Designing a nanobody against a HicB-like antitoxin

The target is a HicB-like antitoxin domain-containing protein: MRFTAVITKEGKWYIAHCVELGVVSQGRTIEEAQANLKEAVELYIESFGREDLPESSCEVILYPFEVAI

The starting nanobody, numbered sequentially like the target, is: QVQLVESGGGSVQAGGSLRLSCAASGQISSIKYLGWFRQAPGKEREGVAALDARNGATYYADSVKGRFTVSLDNAKNTVYLQMNSLKPEDTALYYCAARPSRSSGSSYSGKWEYWGQGTQVTVSA

Predicted structure:
Amino acid sequence: MRFTAVITKEGKWYIAHCVELGVVSQGRTIEEAQANLKEAVELYIESFGREDLPESSCEVILYPFEVAI
Amino acid sequence: QVQLVESGGGSVQAGGSLRLSCAASGQISSIKYLGWFRQAPGKEREGVAALDARNGATYYADSVKGRFTVSLDNAKNTVYLQMNSLKPEDTALYYCAARPSRSSGSSYSGKWEYWGQGTQVTVSA
Repeated sequence: MRFTAVITKEGKWYIAHCVELGVVSQGRTIEEAQANLKEAVELYIESFGREDLPESSCEVILYPFEVAI
Repeated sequence: QVQLVESGGGSVQAGGSLRLSCAASGQISSIKYLGWFRQAPGKEREGVAALDARNGATYYADSVKGRFTVSLDNAKNTVYLQMNSLKPEDTALYYCAARPSRSSGSSYSGKWEYWGQGTQVTVSA
């Protein structure tokens, strides 16, 4: 099953969010954050039940926008 | 080898609180995740909460979100489960579990290898 990670850099940390499940992890590199997130998603599904999985694939859209400030 | 010893179980009325403790000892440096599971009579064991001991990330079953909090005291190597607003449905034998760190590229490190004996939590209506 496919999942989507959104990764942000916050200081020295890369924070990885699984959009579909709301699972979050982090690492010191993009590769570490992604690997940690993958492990956390596997653990979440295995340990907390598959009933929390999306019933259908959700579309993920990344939409940048600007605000006057 | 990792040893896990739970404590803090007991009986409480609905709406009450309990705090479970799990003392970890042995070769704990290899442990990446610490977690809590529970099993009610006639049901399968289910995950309740987990904590990444290295980066502090926490994970909860939907049925306990907002009511239960997992935390770690690194100085005491003790993981806690604070259980608030308890319901009769929370009645179960609660287990502490530990999951090793070598998850990158290793399939055997992807499972909960160490388990405590369990502590009973009973919530009466």

All structures and binding outcomes here are computed, not measured.

Consider tryptophan in place of the binder's Tyr33 (CDR1), isoleucine in place of Asn55 and phenylalanine in place of Tyr59 (both CDR2). Relative to the starting design, predicted affinity is lowered. This candidate cannot be placed reliably on the target. The original side chains hydrogen-bond to the target's Glu39, Ser25 and Val24 backbone, respectively, and all three mutations remove the polar groups involved.

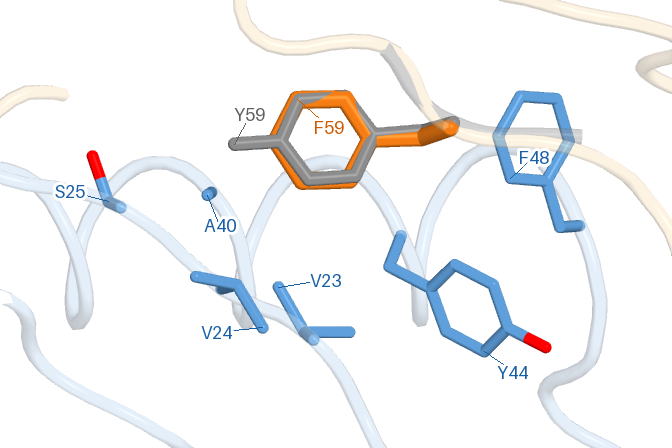
Phenylalanine in place of Tyr59 near the target's Val23, Val24 and Phe48, with the old side chain gray, the new one orange and target residues blue. Each close-up shows one of several predicted models, with close polar atoms joined by dashes; a bond that most other predictions lack is treated as absent in the text.

With leucine in place of Asn55 and, in CDR3, aspartate in place of Ser106 and alanine in place of Glu113, predicted affinity rises. Position 55 trades hydrogen bonds to the target's Ser25 and Gln26 for packing against Trp13, Gln26 and Asn36. Neither CDR3 position makes lasting contact, so leucine is the likeliest contributor. All three mutations are carried forward.

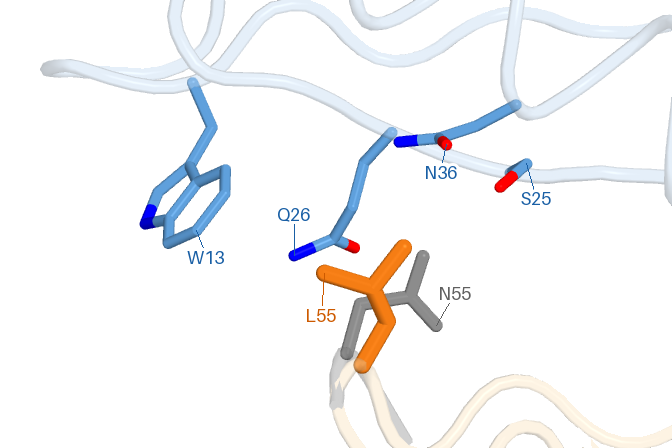
Leucine in place of Asn55, with the target's Trp13, Ser25, Gln26 and Asn36.

Introduced into the best design so far, glutamate in place of Lys32 (CDR1), phenylalanine in place of Tyr33 and aspartate in place of Ser101 (CDR3) produce a large loss in predicted binding. No dependable pose emerges. All three original residues lie at or near the target's Glu39, so the added negative charges may be repelled.

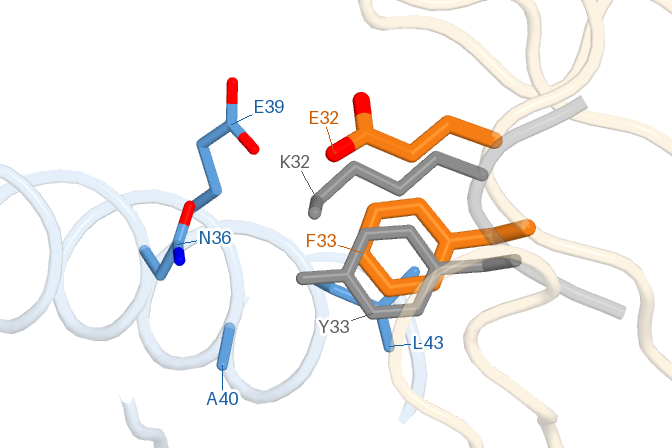
Phenylalanine in place of Tyr33 and glutamate in place of Lys32, near the target's Glu39 and Leu43.

Consider arginine in place of Ala50 and proline in place of Ala57 (both CDR2), with tyrosine in place of Arg102 (CDR3). Predicted affinity is sharply lowered, and the pose is uncertain. Ala50 rests against the target's Phe48, probably a poor site for a long, charged side chain. Proline constrains the backbone near the target's Val24, and tyrosine cannot keep Arg102's salt bridge to Glu42.

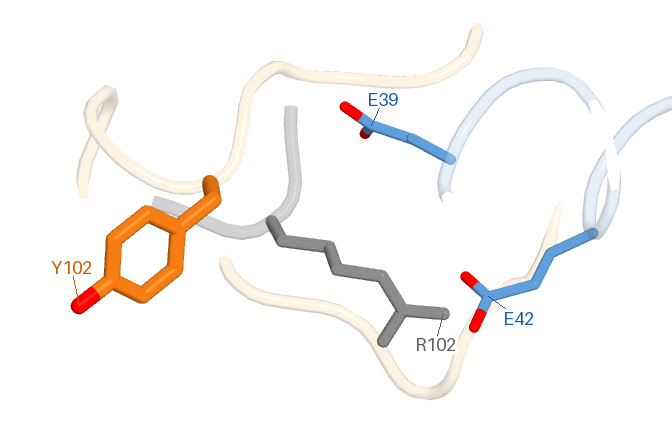
Tyrosine in place of Arg102, laid onto the earlier pose beside the target's Glu39 and Glu42.

With lysine in place of Tyr33 and tyrosine in place of both Arg54 (CDR2) and Arg99 (CDR3), predicted affinity falls steeply. The model finds no convincing arrangement. The arginines had formed salt bridges with the target's Glu32 and Glu46, respectively, and Tyr33 had covered its Leu43. Losing the charge pairs, the ring or both could be responsible.

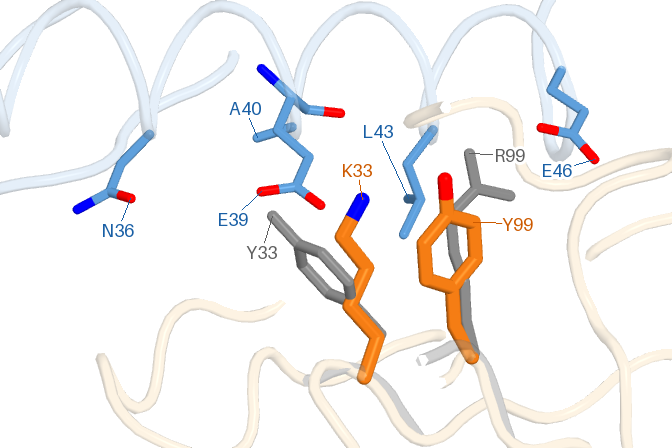
Lysine in place of Tyr33 and tyrosine in place of Arg99, laid onto the earlier pose near the target's Glu39, Leu43 and Glu46.

Proline in place of Leu55, tyrosine in place of Arg99 and phenylalanine in place of Trp112 (CDR3) produce a large loss in predicted binding. The binder shifts, breaking salt bridges to the target's Glu32, Glu42 and Glu46, although Tyr99 gains a hydrogen bond to Glu39. Proline stays against the target's Gln26 but leaves Trp13 and Asn36. Trp112 had rested on the target's Leu43 and hydrogen-bonded to Ser47, whereas phenylalanine, which has no donor, lies against Glu46 instead.

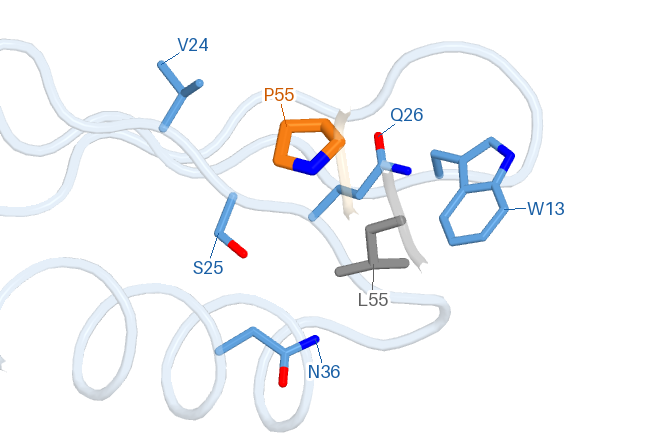
Proline in place of Leu55, with the target's Trp13, Ser25, Gln26 and Asn36.

Consider asparagine in place of Lys32, phenylalanine in place of Tyr59, arginine in place of Ser101 and isoleucine in place of Gly110 (CDR3). Predicted affinity is greatly lowered, with no trustworthy pose. Position 59 again loses the hydroxyl that bonds to the target's Val24 backbone, and Lys32's charge disappears from beside Glu39. Ser101 and Gly110 only graze the target, so their contacts reveal little.

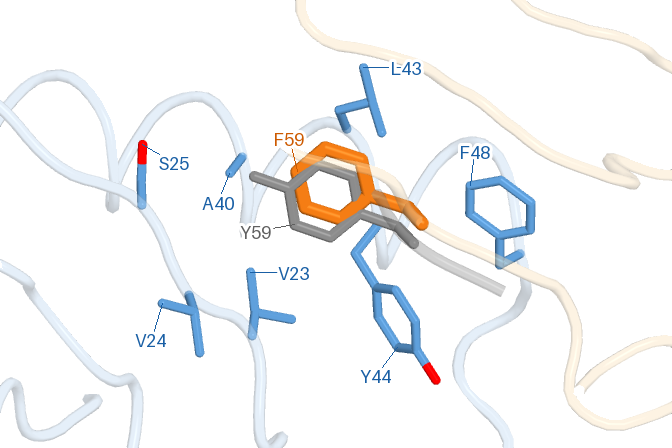
Phenylalanine in place of Tyr59, among the target's Val23, Val24, Ala40 and Phe48.

With histidine in place of Lys32, threonine in place of Tyr33 and tyrosine in place of Trp112, predicted affinity drops markedly. The complex cannot be modelled with confidence. Tyr33 and Trp112 both lean on the target's Leu43, so shrinking them together may leave this hydrophobic helix residue poorly covered.

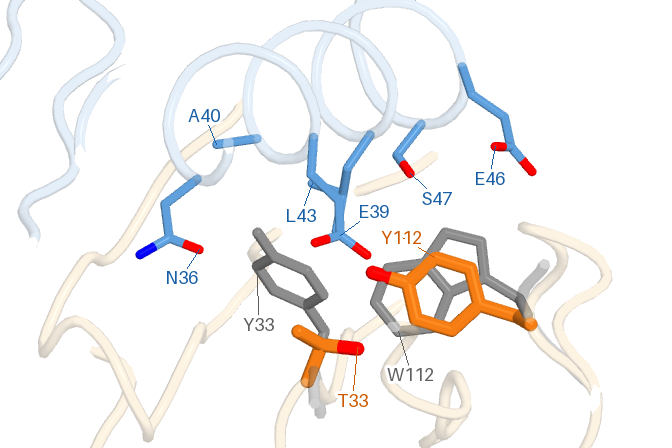
Tyrosine in place of Trp112 and threonine in place of Tyr33, laid onto the earlier pose around the target's Leu43 and Ser47.

Leucine in place of Tyr33, arginine in place of Ser101 and valine in place of Arg102 produce a large loss in predicted binding. Again the pose is unresolved. Leucine is hydrophobic but may be no substitute for a flat ring against the target's Glu39 and Leu43, and valine forfeits the salt bridge to Glu42.

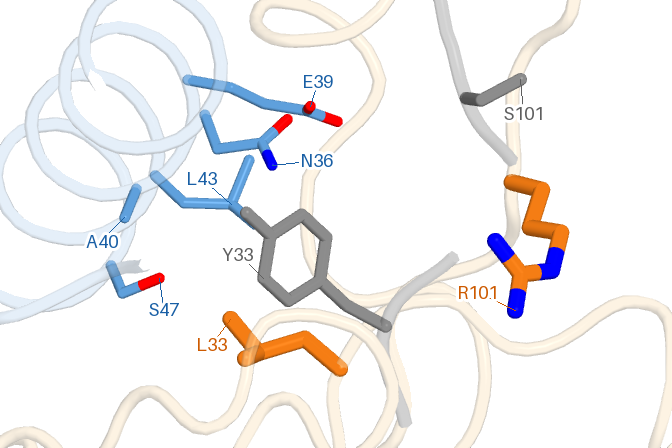
Leucine in place of Tyr33 and arginine in place of Ser101, near the target's Glu39 and Leu43.

Consider threonine in place of Ile28 (CDR1), asparagine in place of Leu55 and alanine in place of Thr58 (CDR2). Predicted affinity is lowered. Asparagine regains its hydrogen bonds to the target's Ser25 and Gln26 but gives up Trp13 and Asn36, and Arg54's salt bridge to the target's Glu32 disappears. Positions 28 and 58 make no lasting contact, which suggests that leucine suits this version of the binder better.

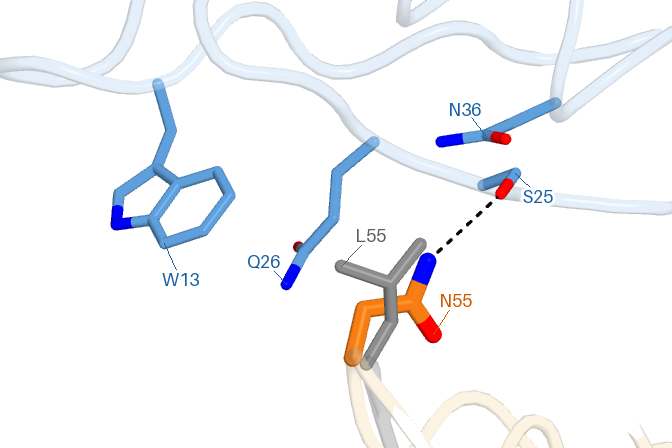
Asparagine in place of Leu55, with the target's Trp13, Ser25, Gln26 and Asn36.

With phenylalanine in place of Tyr33, arginine in place of Leu55 and serine in place of Arg99, predicted affinity falls sharply. No reliable pose is found. Serine is probably too short to keep Arg99's contacts with the target's Leu43 and Glu46, while position 55 brings a charge to where leucine lay against Trp13.

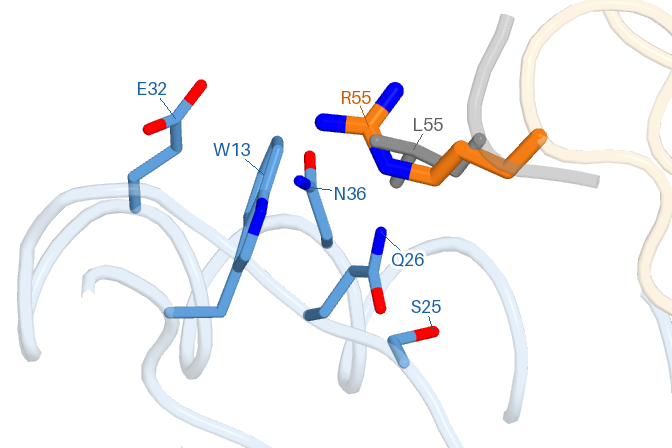
Arginine in place of Leu55, near the target's Trp13, Gln26 and Glu32.

Phenylalanine in place of Tyr33, isoleucine in place of Ala50 and phenylalanine in place of Arg99 produce a gain in predicted binding. Phe33 sits against the target's Ala40 and Leu43, and Ile50 reaches Ser47 as well as Phe48. Phe99 gives up the Glu46 salt bridge and rests on Glu39 and Leu43, while the binder's Lys32 pairs with Glu39. Fuller hydrophobic coverage of the helix plausibly outweighs the lost charge pair. All three are kept, including Phe33, whose earlier appearances show how an outcome depends on accompanying mutations.

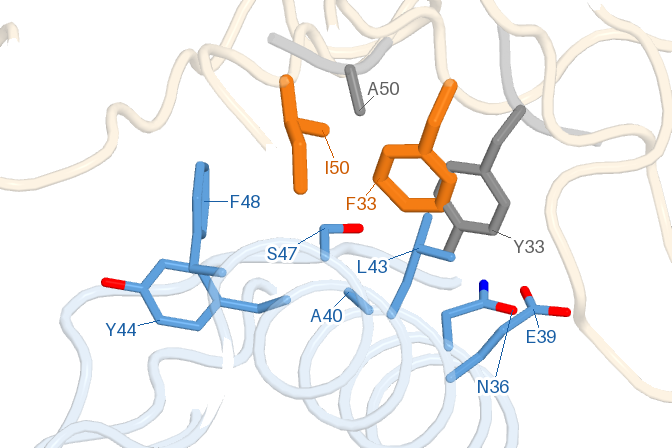
Phenylalanine in place of Tyr33 and isoleucine in place of Ala50, against the target's Ala40, Leu43, Ser47 and Phe48.

Consider phenylalanine in place of both Leu55 and Tyr59, with aspartate in place of Gly110. Predicted affinity is lowered. Phe59 still lies against the target's Val23, Tyr44 and Phe48 but loses the bond to the Val24 backbone, a plausible cost. Phe55 exchanges the target's Val24 and Ser25 for Trp13, and Asp110 makes no lasting contact with the acidic helix.

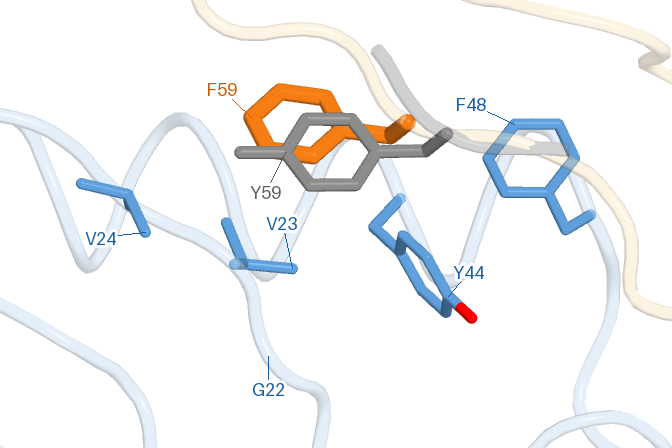
Phenylalanine in place of Tyr59, with the target's Val23, Val24, Tyr44 and Phe48.

With threonine in place of Ile28 and tyrosine in place of both Phe33 and Trp112, predicted affinity falls. Tyr33 keeps the target's Ala40 and Leu43, Tyr112 keeps Leu43 and the Ser47 hydrogen bond, and position 28 still has no steady partner. The contacts do not explain this loss.

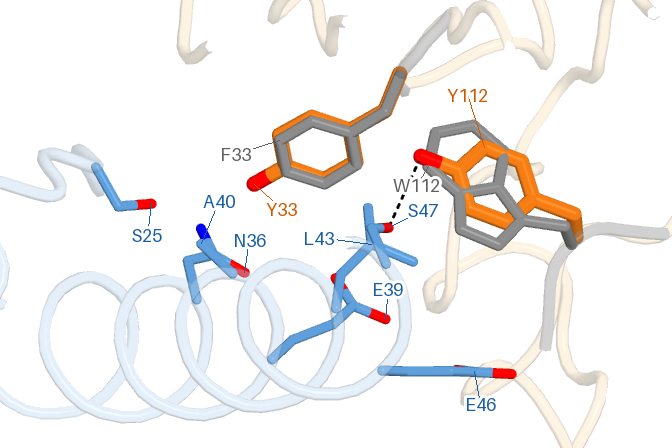
Tyrosine in place of both Phe33 and Trp112, near the target's Ala40, Leu43 and Ser47.

Threonine in place of Ile28, arginine in place of Lys32, asparagine in place of Leu55 and valine in place of Gly110 produce a gain in predicted binding. Arginine's broad guanidinium group keeps the salt bridge to the target's Glu39 and adds hydrogen bonds to Ser25 and the Asn36 backbone. Valine settles against the target's Glu42 and Leu43, where glycine offered almost nothing, and the binder's Ser101 and Arg102 backbone now bond to Glu39. Asn55 trades some packing for a hydrogen bond to the target's Gln26. Thr28 and Asn55 appeared together in an earlier loss, so Arg32 and Val110 seem the likelier contributors. All four are carried forward.

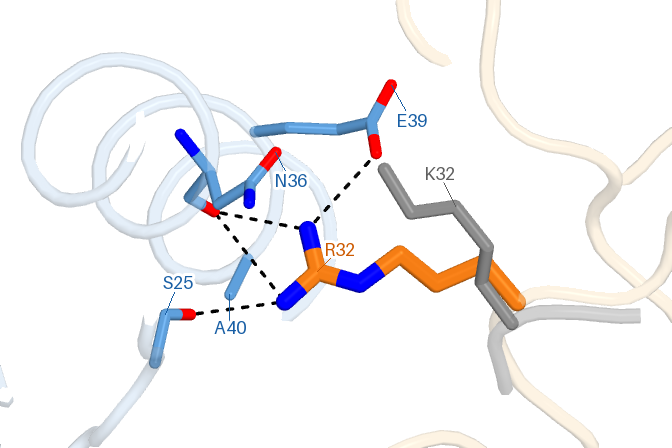
Arginine in place of Lys32, with the target's Ser25, Asn36 and Glu39.

Consider alanine in place of Ile50, tyrosine in place of Arg54, arginine in place of Phe99 and glycine in place of Val110. Predicted affinity is greatly lowered. Alanine loses the target's Ser47, glycine loses Glu42 and Leu43, and position 54 remains peripheral. Arg99 recovers its salt bridge to the target's Glu46, but this apparently cannot make up for thinner packing along the helix.

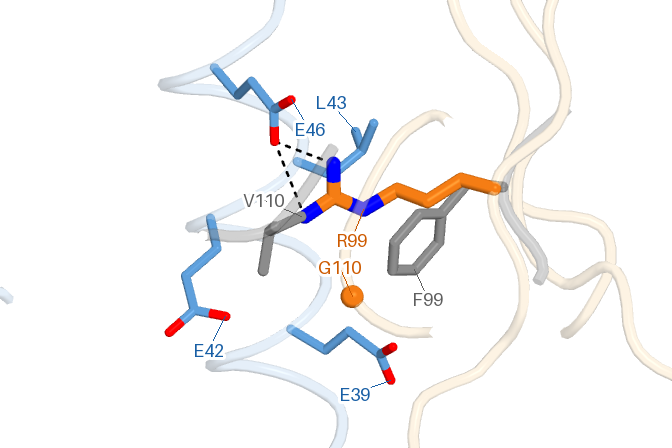
Arginine in place of Phe99 and glycine in place of Val110, near the target's Glu42, Leu43 and Glu46.

With methionine in place of Phe33, lysine in place of Asn55, aspartate in place of Phe99 and histidine in place of Ser107 (CDR3), predicted affinity falls steeply. No credible pose remains. Both phenylalanine rings are removed from the target's Leu43, and aspartate probably faces repulsion from Glu39. Asn55's bond to the target's Gln26 is also at risk, while Ser107 had only brushed Glu42.

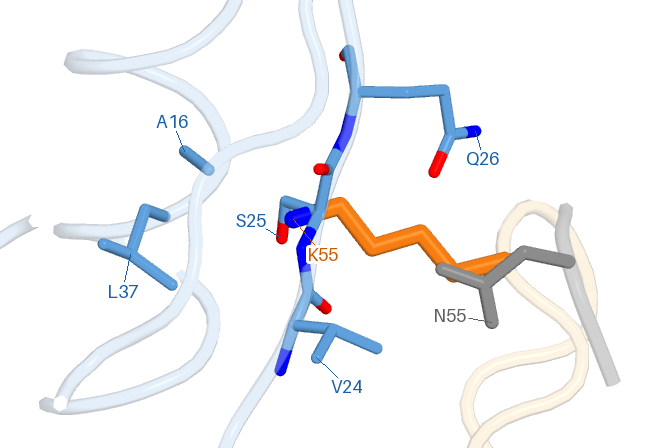
Lysine in place of Asn55, laid onto the earlier pose near the target's Val24, Ser25 and Gln26.

The best design overall is the candidate that introduced Arg32 and Val110. It has a confidently modelled interface and is predicted to bind far better than the starting nanobody.

Its sequence is: QVQLVESGGGSVQAGGSLRLSCAASGQTSSIRFLGWFRQAPGKEREGVAILDARNGATYYADSVKGRFTVSLDNAKNTVYLQMNSLKPEDTALYYCAAFPSRSSGDSYSVKWAYWGQGTQVTVSA

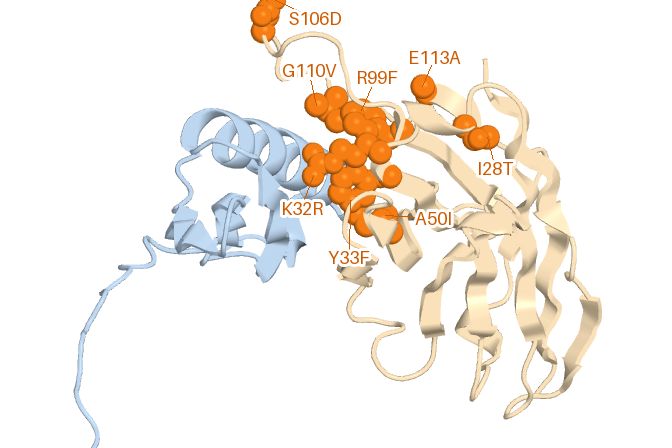
The final complex, with the target pale blue, the binder pale orange and side chains that differ from the start as orange spheres.

The predictions favor a binder that covers the target's helix with hydrophobic side chains. Phe33, Phe99, Val110 and Trp112 surround the target's Leu43, while Ile50 and the framework's Phe37 and Ala61 cover its Ser47 and Phe48. The binder's Trp112 and Gly47 backbone add hydrogen bonds to the target's Ser47.

Around this core, the predictions favor well-placed polar groups: arginine at 32 to link the target's Glu39, Asn36 and Ser25, and tyrosine at 59 to rest on Val23, Tyr44 and Phe48 while bonding to the Val24 backbone. Position 55, beside the target's Gln26, accepts leucine or asparagine depending on the rest of the binder.

The predictions disfavor acidic side chains facing the target's glutamates, nonaromatic residues at 33, loss of the hydroxyl at 59, smaller rings at 112 and trading helix packing for a salt bridge. Because every mutation came with others, these preferences remain inferences.